Q: This site has a tryptophan among strands rich in hydrophobic side chains. The target is a DUF861 domain-containing protein from a Solirubrobacterales bacterium: MNRHPVLEDLTPDPPEPDQIVSGTPEISELTLLEASDGSVAGLWQLTPGVVTDTEVEESFMVITGNGRVLFEDGSELKLAPGVIHHFEGGEKTTWEIDETLLKAYWIR

The starting design is a 78-residue minibinder: QKEFIFNFKKFFKKFLKAAKAGDKDELIEVIIMLLEEALEELEELEDEDDEEFIEYQKKVIEDFLEALRKFREERKKQ

Predicted complex (target, then binder):
């Protein structure tokens, strides 16, 4: 189990305490682009643990890591290198991370 | 939830190198290359049974690429 960041130079963006379900997950990010229309592209990294979130409209691609995203309806999205997914926005999710996850994302 | 797992081995090392160097321009280029490779993999599967999922994934990738290419062009003008 990889408990450490894959990339150590990213900016820490720790989860709020009420988002942490278990473990000591650490979030970090790097903003690559900010457009005048407010859209953003970047990198996001989450170390092992379980966190909750409410998603915005976002597309992402998993670069490395393993885990899953659980949705309110009981369905699950597998997270593994090469997975690409789009959130419509508003989903209440639980991220269960087994090996530090690094994703590239785009938010419009 | 459905997913397709793309094989990124070709560009993964290049991604890590650019990320460790903090090279944002190179990172954008490598992400574009990864997304282009993913789109090529989906096009090879167009005769498979799950056509609606494949088209959905292509749309997601194409939108992501369009955004990154637009940002890349804007940076070239500066």
């Amino acid at each position: 189990m990889n408990r450490h960041p894959v990339l150590e130079d990213l900016t820490p963006d720790p989860p709020e305490p009420d988002q942490i379900v278990s473990g000591t997950p650490e979030i970090s990010e790097l903003t690559l682009l900010e457009a005048s229309d407010g859209s953003v592209a970047g990198l996001w990294q989450l170390t092992p643990g379980v966190v909750t979130d409410t998603e915005v409209e976002e597309s992402f691609m998993v670069i490395t890591g393993n885990g899953r995203v659980l949705f309110e309806d009981g369905s699950e999205l597998k997270l593994a290198p090469g997975v690409i997914h789009h959130f419509e926005g508003g989903e209440k999710t639980t991220w269960e991370i087994d090996e530090t996850l690094l994703k590239a994302y785009w938010i419009r | 939830q459905k997913e397709f797992i793309f094989n990124f081995k070709k560009f993964f090392k290049k991604f890590l190198k650019a990320a460790k160097a903090g090279d944002k321009d190179e990172l954008i280029e490598v992400i574009i290359m990864l997304l282009e490779e993913a789109l090529e993999e989906l096009e090879e599967l167009e005769d498979e049974d799950d056509e609606e999922f494949i088209e959905y994934q292509k749309k997601v990738i194409e939108d992501f690429l369009e955004a990154l290419r637009k940002f890349r062009e804007e940076r070239k003008k500066q």

How do they meet?

A: The binder's opening loop runs along target S75 to I84, helices 1 and 2 cover target I63, M61 and L32, and helix 3 lies against that tryptophan, W106. All structures and outcomes here are computed, with no binding measured. Each variant mutates the best design so far, and only improvements are carried forward.

Q: Is the A19G variant a stronger binder than the starting design?

A: No, it is predicted to be equivalent. Removing this helix 1 methyl group leaves little contact with target L7, while binder I28 and F71 gain packing elsewhere. The methyl seems dispensable.

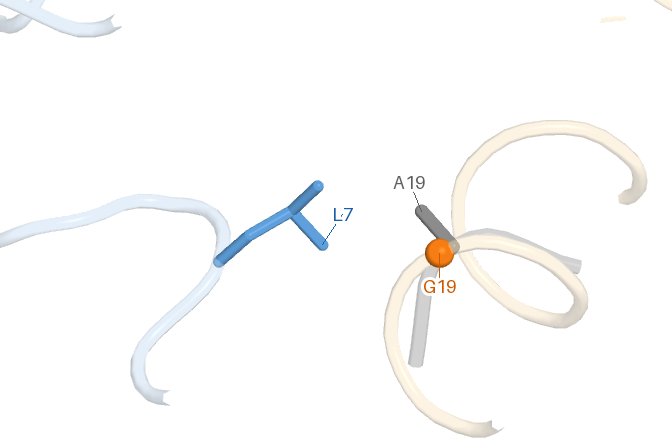
A19G beside target L7, with the old side chain gray, the new one orange and target residues blue. These views use one predicted model apiece and draw its polar contacts as dashes; the text goes by what most predictions agree on, which may be fewer bonds.

Q: After I31S/F64Q, does the binder attach better?

A: No, it is predicted to attach far less well. Binder I31 rests on target A104, and F64 on target Y105 and W106. The serine makes no lasting contact, the glutamine only grazes target M61, and the binder sits differently. Lost hydrophobic packing is a likely cause, though neither mutation can be blamed alone.

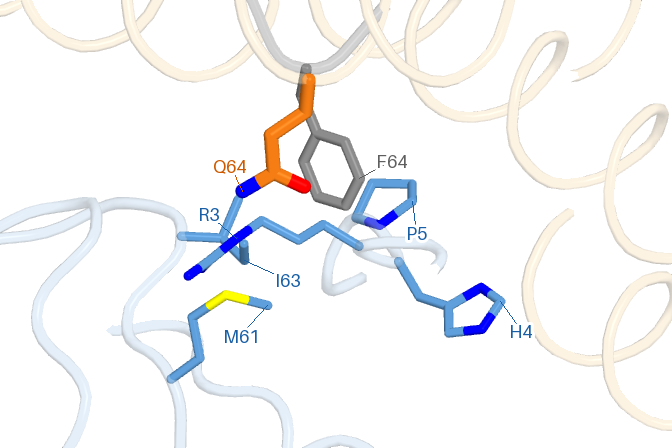
F64Q near target R3, H4, P5, M61 and I63, with the old binder laid onto the new pose.

Q: I need a binder at least as good as the best design so far. Does E3N clear that bar?

A: Yes, it matches it in the prediction. Binder E3, in the opening loop, leans on target V83, whereas asparagine just brushes target L77 and K78. The charge appears unnecessary.

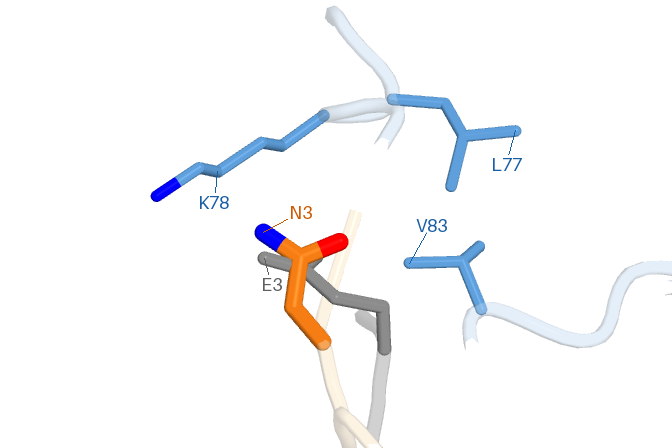
E3N with target L77, K78 and V83.

Q: What does F8Y/L35F do to affinity?

A: It sharply reduces predicted affinity. Binder F8 lies against target M61 and G82, but tyrosine shifts to target P81. Binder position 35 still meets target M61, while binder Q1 loses its packing. The added hydroxyl or the bulkier ring at 35 may disturb the fit around that methionine.

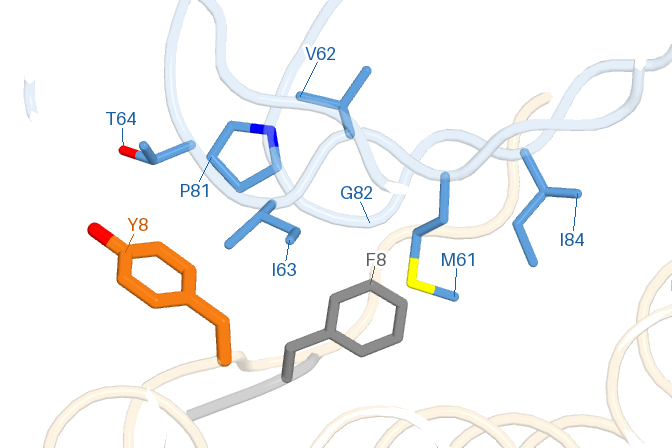
F8Y with target M61, I63, P81 and G82.

Q: Does Q57R improve or worsen binding?

A: It worsens predicted binding. Binder Q57, in helix 3, hydrogen-bonds to the backbone of target I84, which arginine hardly touches. Binder Q1 also loses packing, despite new contacts elsewhere. The longer, charged side chain may fit this strand poorly.

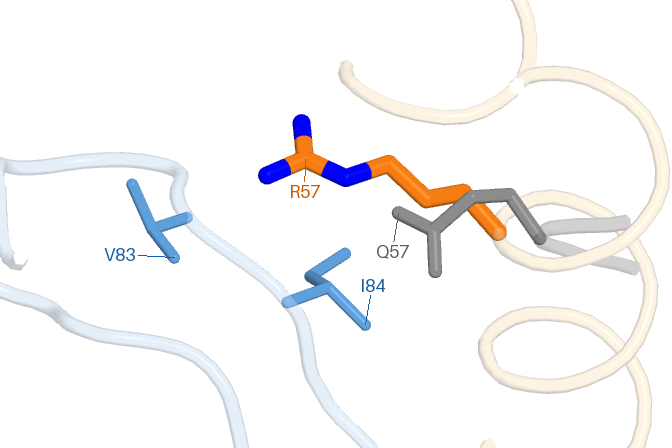
Q57R with target V83 and I84.

Q: What's the binding outcome of F64Y?

A: A large predicted reduction. The ring leaves target Y105 and W106 for target M61, and the binder adopts another pose. Only a hydroxyl is added, which suggests the original niche lacks room or a hydrogen-bond partner for it.

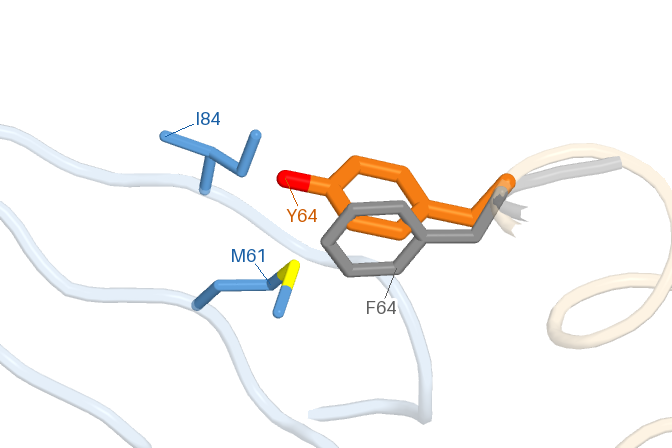
F64Y with target M61 and I84, the old binder laid onto the new pose.

Q: Is F64R a stronger binder than the best design so far?

A: No, it is predicted to be far weaker. With arginine replacing the ring against target Y105 and W106, the binder cannot be placed reliably, so its new contacts are unknown. Burying a charge there is probably costly.

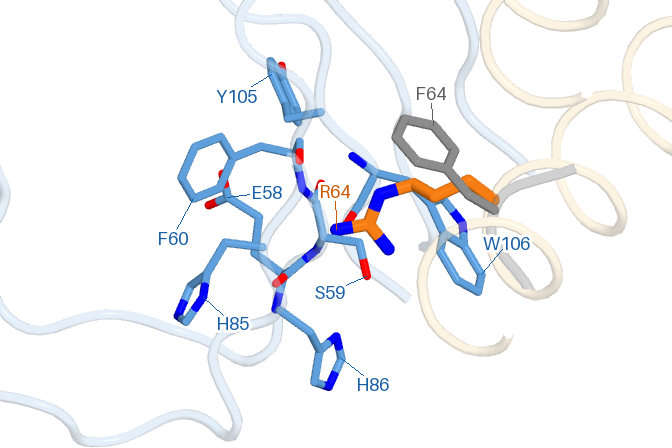
F64R laid onto the earlier design's pose, near target S59, F60, Y105 and W106.

Q: Does the binder attach better after L27A?

A: No, its modelled attachment is much poorer. Binder L27, in helix 2, presses on target L32, which alanine scarcely reaches. The backbone hydrogen bond from binder F6 to target G82 also goes, as does the salt bridge from binder D63 to target R108. The leucine may help seat the whole binder.

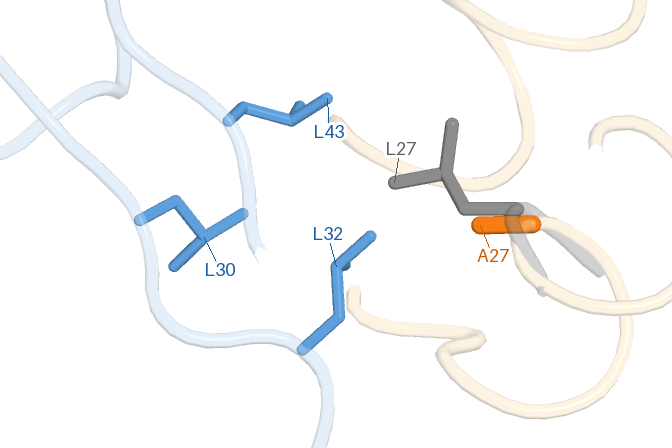
L27A with target L30, L32 and L43.

Q: Is F6Y at least as good as the best design so far?

A: Yes, it is predicted to surpass it, so F6Y is carried forward. Like phenylalanine, this loop tyrosine pairs its backbone with target G82 and lies against target G82 and I84. Binder I31 gains contact with target M61, but the unchanged local contacts don't explain the improvement.

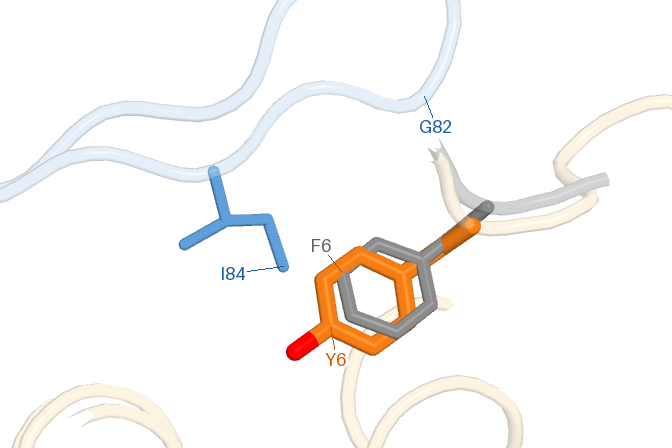
F6Y with target G82 and I84.

Q: How does Q1L/L68Y affect affinity?

A: It raises predicted affinity, and both mutations are kept. Binder L1 retains the glutamine's packing against target F71, E76 and L77, trading a hydrogen bond to target S75 for backbone pairing with target E76. In helix 3, L68 only skims target L33 and A41, whereas tyrosine settles against target A41, Y105 and W106 and hydrogen-bonds to the Y105 backbone.

Binder F64 also gains target M61 and I84, although binder Q57 loses its hydrogen bond. Tyrosine's reach and polar tip plausibly suit this spot, but either mutation could supply the gain.

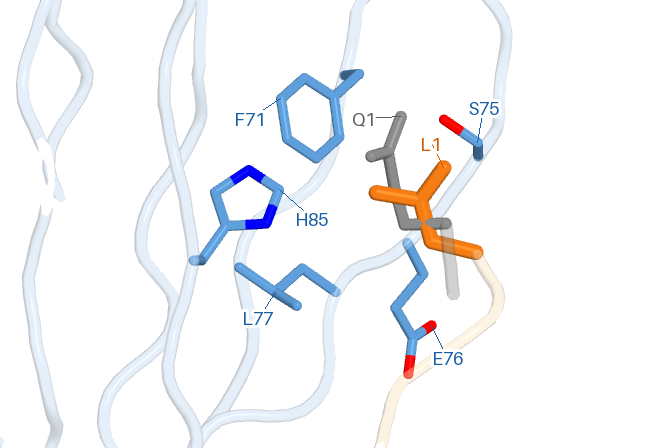
Q1L with target F71, S75, E76 and L77.

Q: Does F12L help or hurt binding?

A: Neither, it looks neutral in the prediction. Binder F12, in helix 1, covers target I63 and T64, and leucine keeps only a light touch. Binder F15 picks up target A104, perhaps compensating.

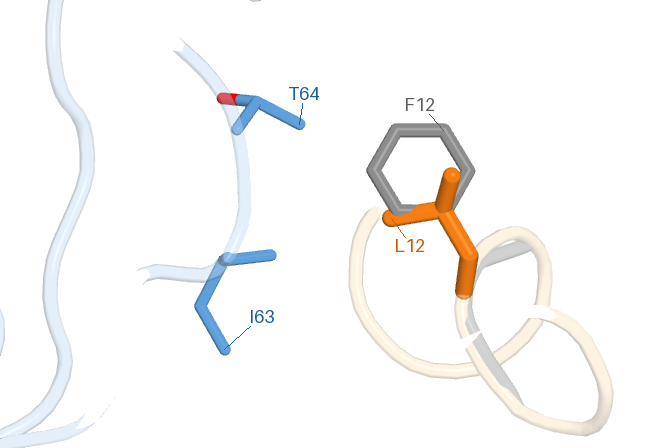
F12L with target I63 and T64.

Q: What's the outcome of F8I?

A: No meaningful shift in predicted binding. The ring contacts target M61, V62, G82 and I84, while isoleucine meets target I63, P81 and G82. Another nonpolar side chain apparently serves here by using neighbouring surface.

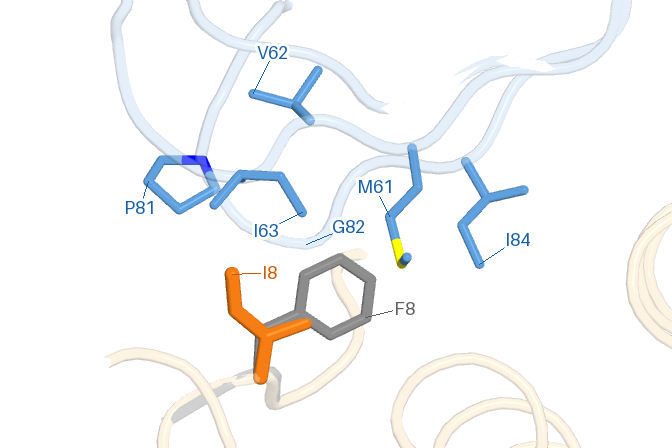
F8I with target M61, V62, I63, P81, G82 and I84.

Q: Does F64I make a stronger binder?

A: No, it is expected to be weaker. Binder F64 now spans target S59, F60, M61, I84, Y105 and W106, of which isoleucine keeps only S59 and W106. Binder Y68 also loses packing on target Y105. Hydrophobicity alone seems insufficient without the broad, flat ring.

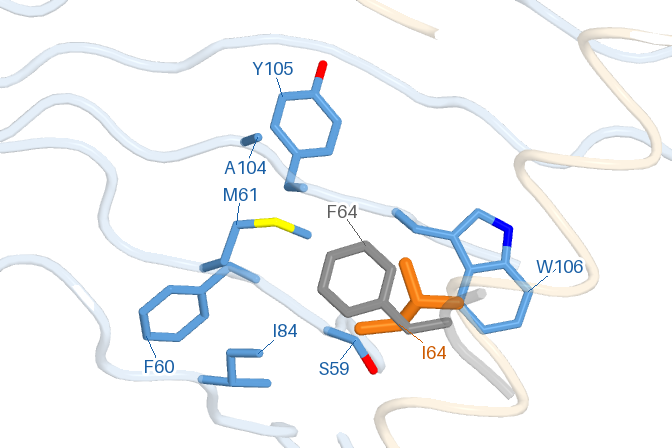
F64I with target S59, F60, M61, I84, Y105 and W106.

Q: After F15L/Q57D, is attachment better than before?

A: No, it is computed to be far worse. Leucine at binder position 15 keeps target I63 but loses target L43. Aspartate gives up the glutamine's faint contact with target I84, and binder L1 loses its backbone pairing with target E76. The smaller side chain, the new charge or both could be responsible.

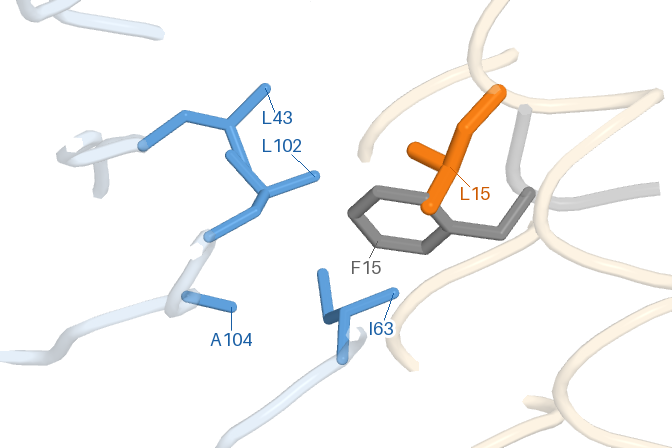
F15L with target L43, I63, L102 and A104.

Q: Does K77R at least equal the best design so far?

A: Yes, it is a predicted match. Near the end of helix 3, neither side chain holds a contact with the target, and the positive charge is preserved.

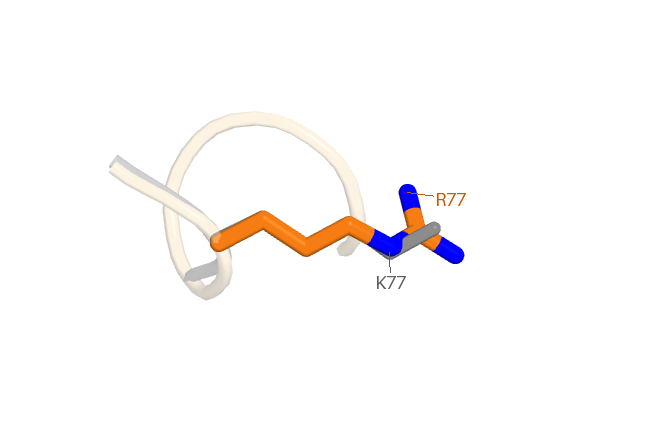
K77R, with no target residue close enough to draw.

Q: What does E3V/D63M do to affinity?

A: It leaves predicted affinity about the same. Valine loses the glutamate's hydrogen bond to the backbone of target K78 and only grazes target L77 and K78. Methionine lies against target W106, as aspartate does. Neither acidic group seems essential, though opposing effects could cancel.

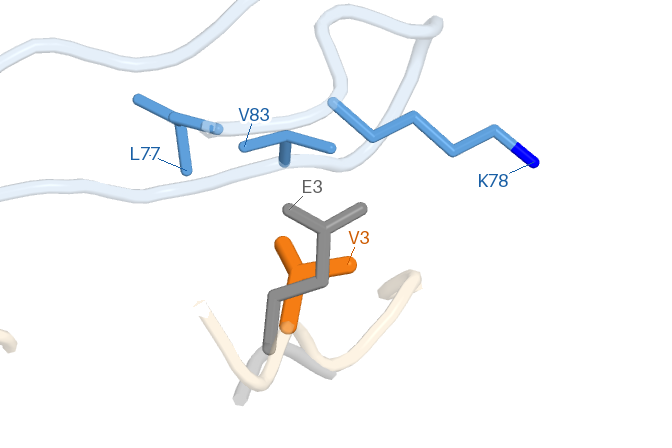
E3V with target L77, K78 and V83.

Q: Does K2R/V60I improve or worsen binding?

A: Neither, the modelled effect is neutral. Binder position 2 has no steady partner before or after, and position 60 stays against target H86. Both conservative swaps preserve the existing chemistry.

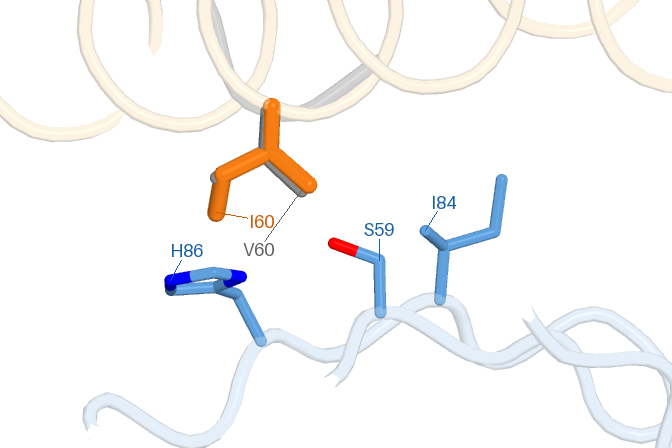
V60I with target S59, I84 and H86.

Q: What's the binding outcome of F8I/I28F?

A: No meaningful change is predicted. Binder I8 again moves onto target I63 and P81. In helix 2, F28 keeps the isoleucine's contact with target L32 and adds target L33 and A41, but binder L27, I31 and R75 lose contacts. The gains and losses may offset each other.

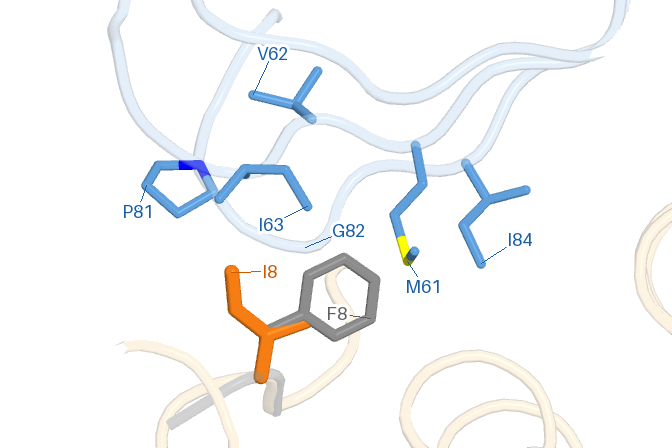
F8I in this paired variant, with target M61, I63, P81 and G82.

Q: Which design comes out best overall?

A: The one carrying Q1L/F6Y/L68Y, with a confidently modelled interface and far better predicted binding than the start: LKEFIYNFKKFFKKFLKAAKAGDKDELIEVIIMLLEEALEELEELEDEDDEEFIEYQKKVIEDFLEAYRKFREERKKQ

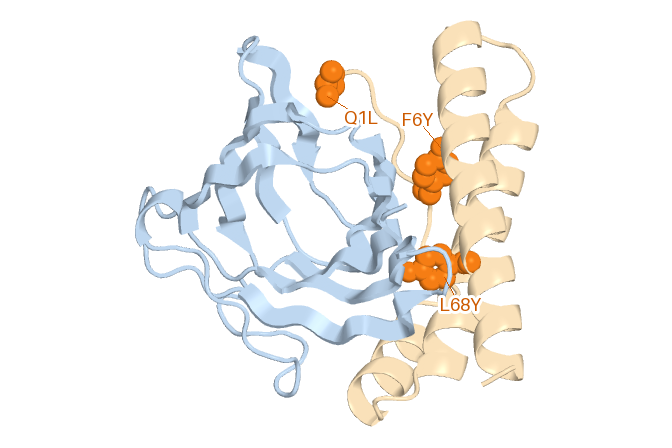
The whole final complex, with the target pale blue, the binder pale orange and the Q1L/F6Y/L68Y side chains as orange spheres.

Q: So what does this target want from a binder?

A: The predictions favor phenylalanine at binder position 64, against target M61, Y105 and W106, and leucine over alanine at 27, against target L32. They favor tyrosine at binder position 6, where the backbone pairs with target G82, and leucine at 1 together with tyrosine at 68. Binder positions 8 and 12 tolerate isoleucine and leucine respectively, and positions 3, 19 and 77 look permissive.

They disfavor tyrosine, arginine or isoleucine at binder position 64, and arginine at 57. I31S/F64Q, F8Y/L35F and F15L/Q57D are combinations to avoid, so keeping the binder's hydrophobic F15, I31 and L35 is prudent, although their individual contributions remain unresolved.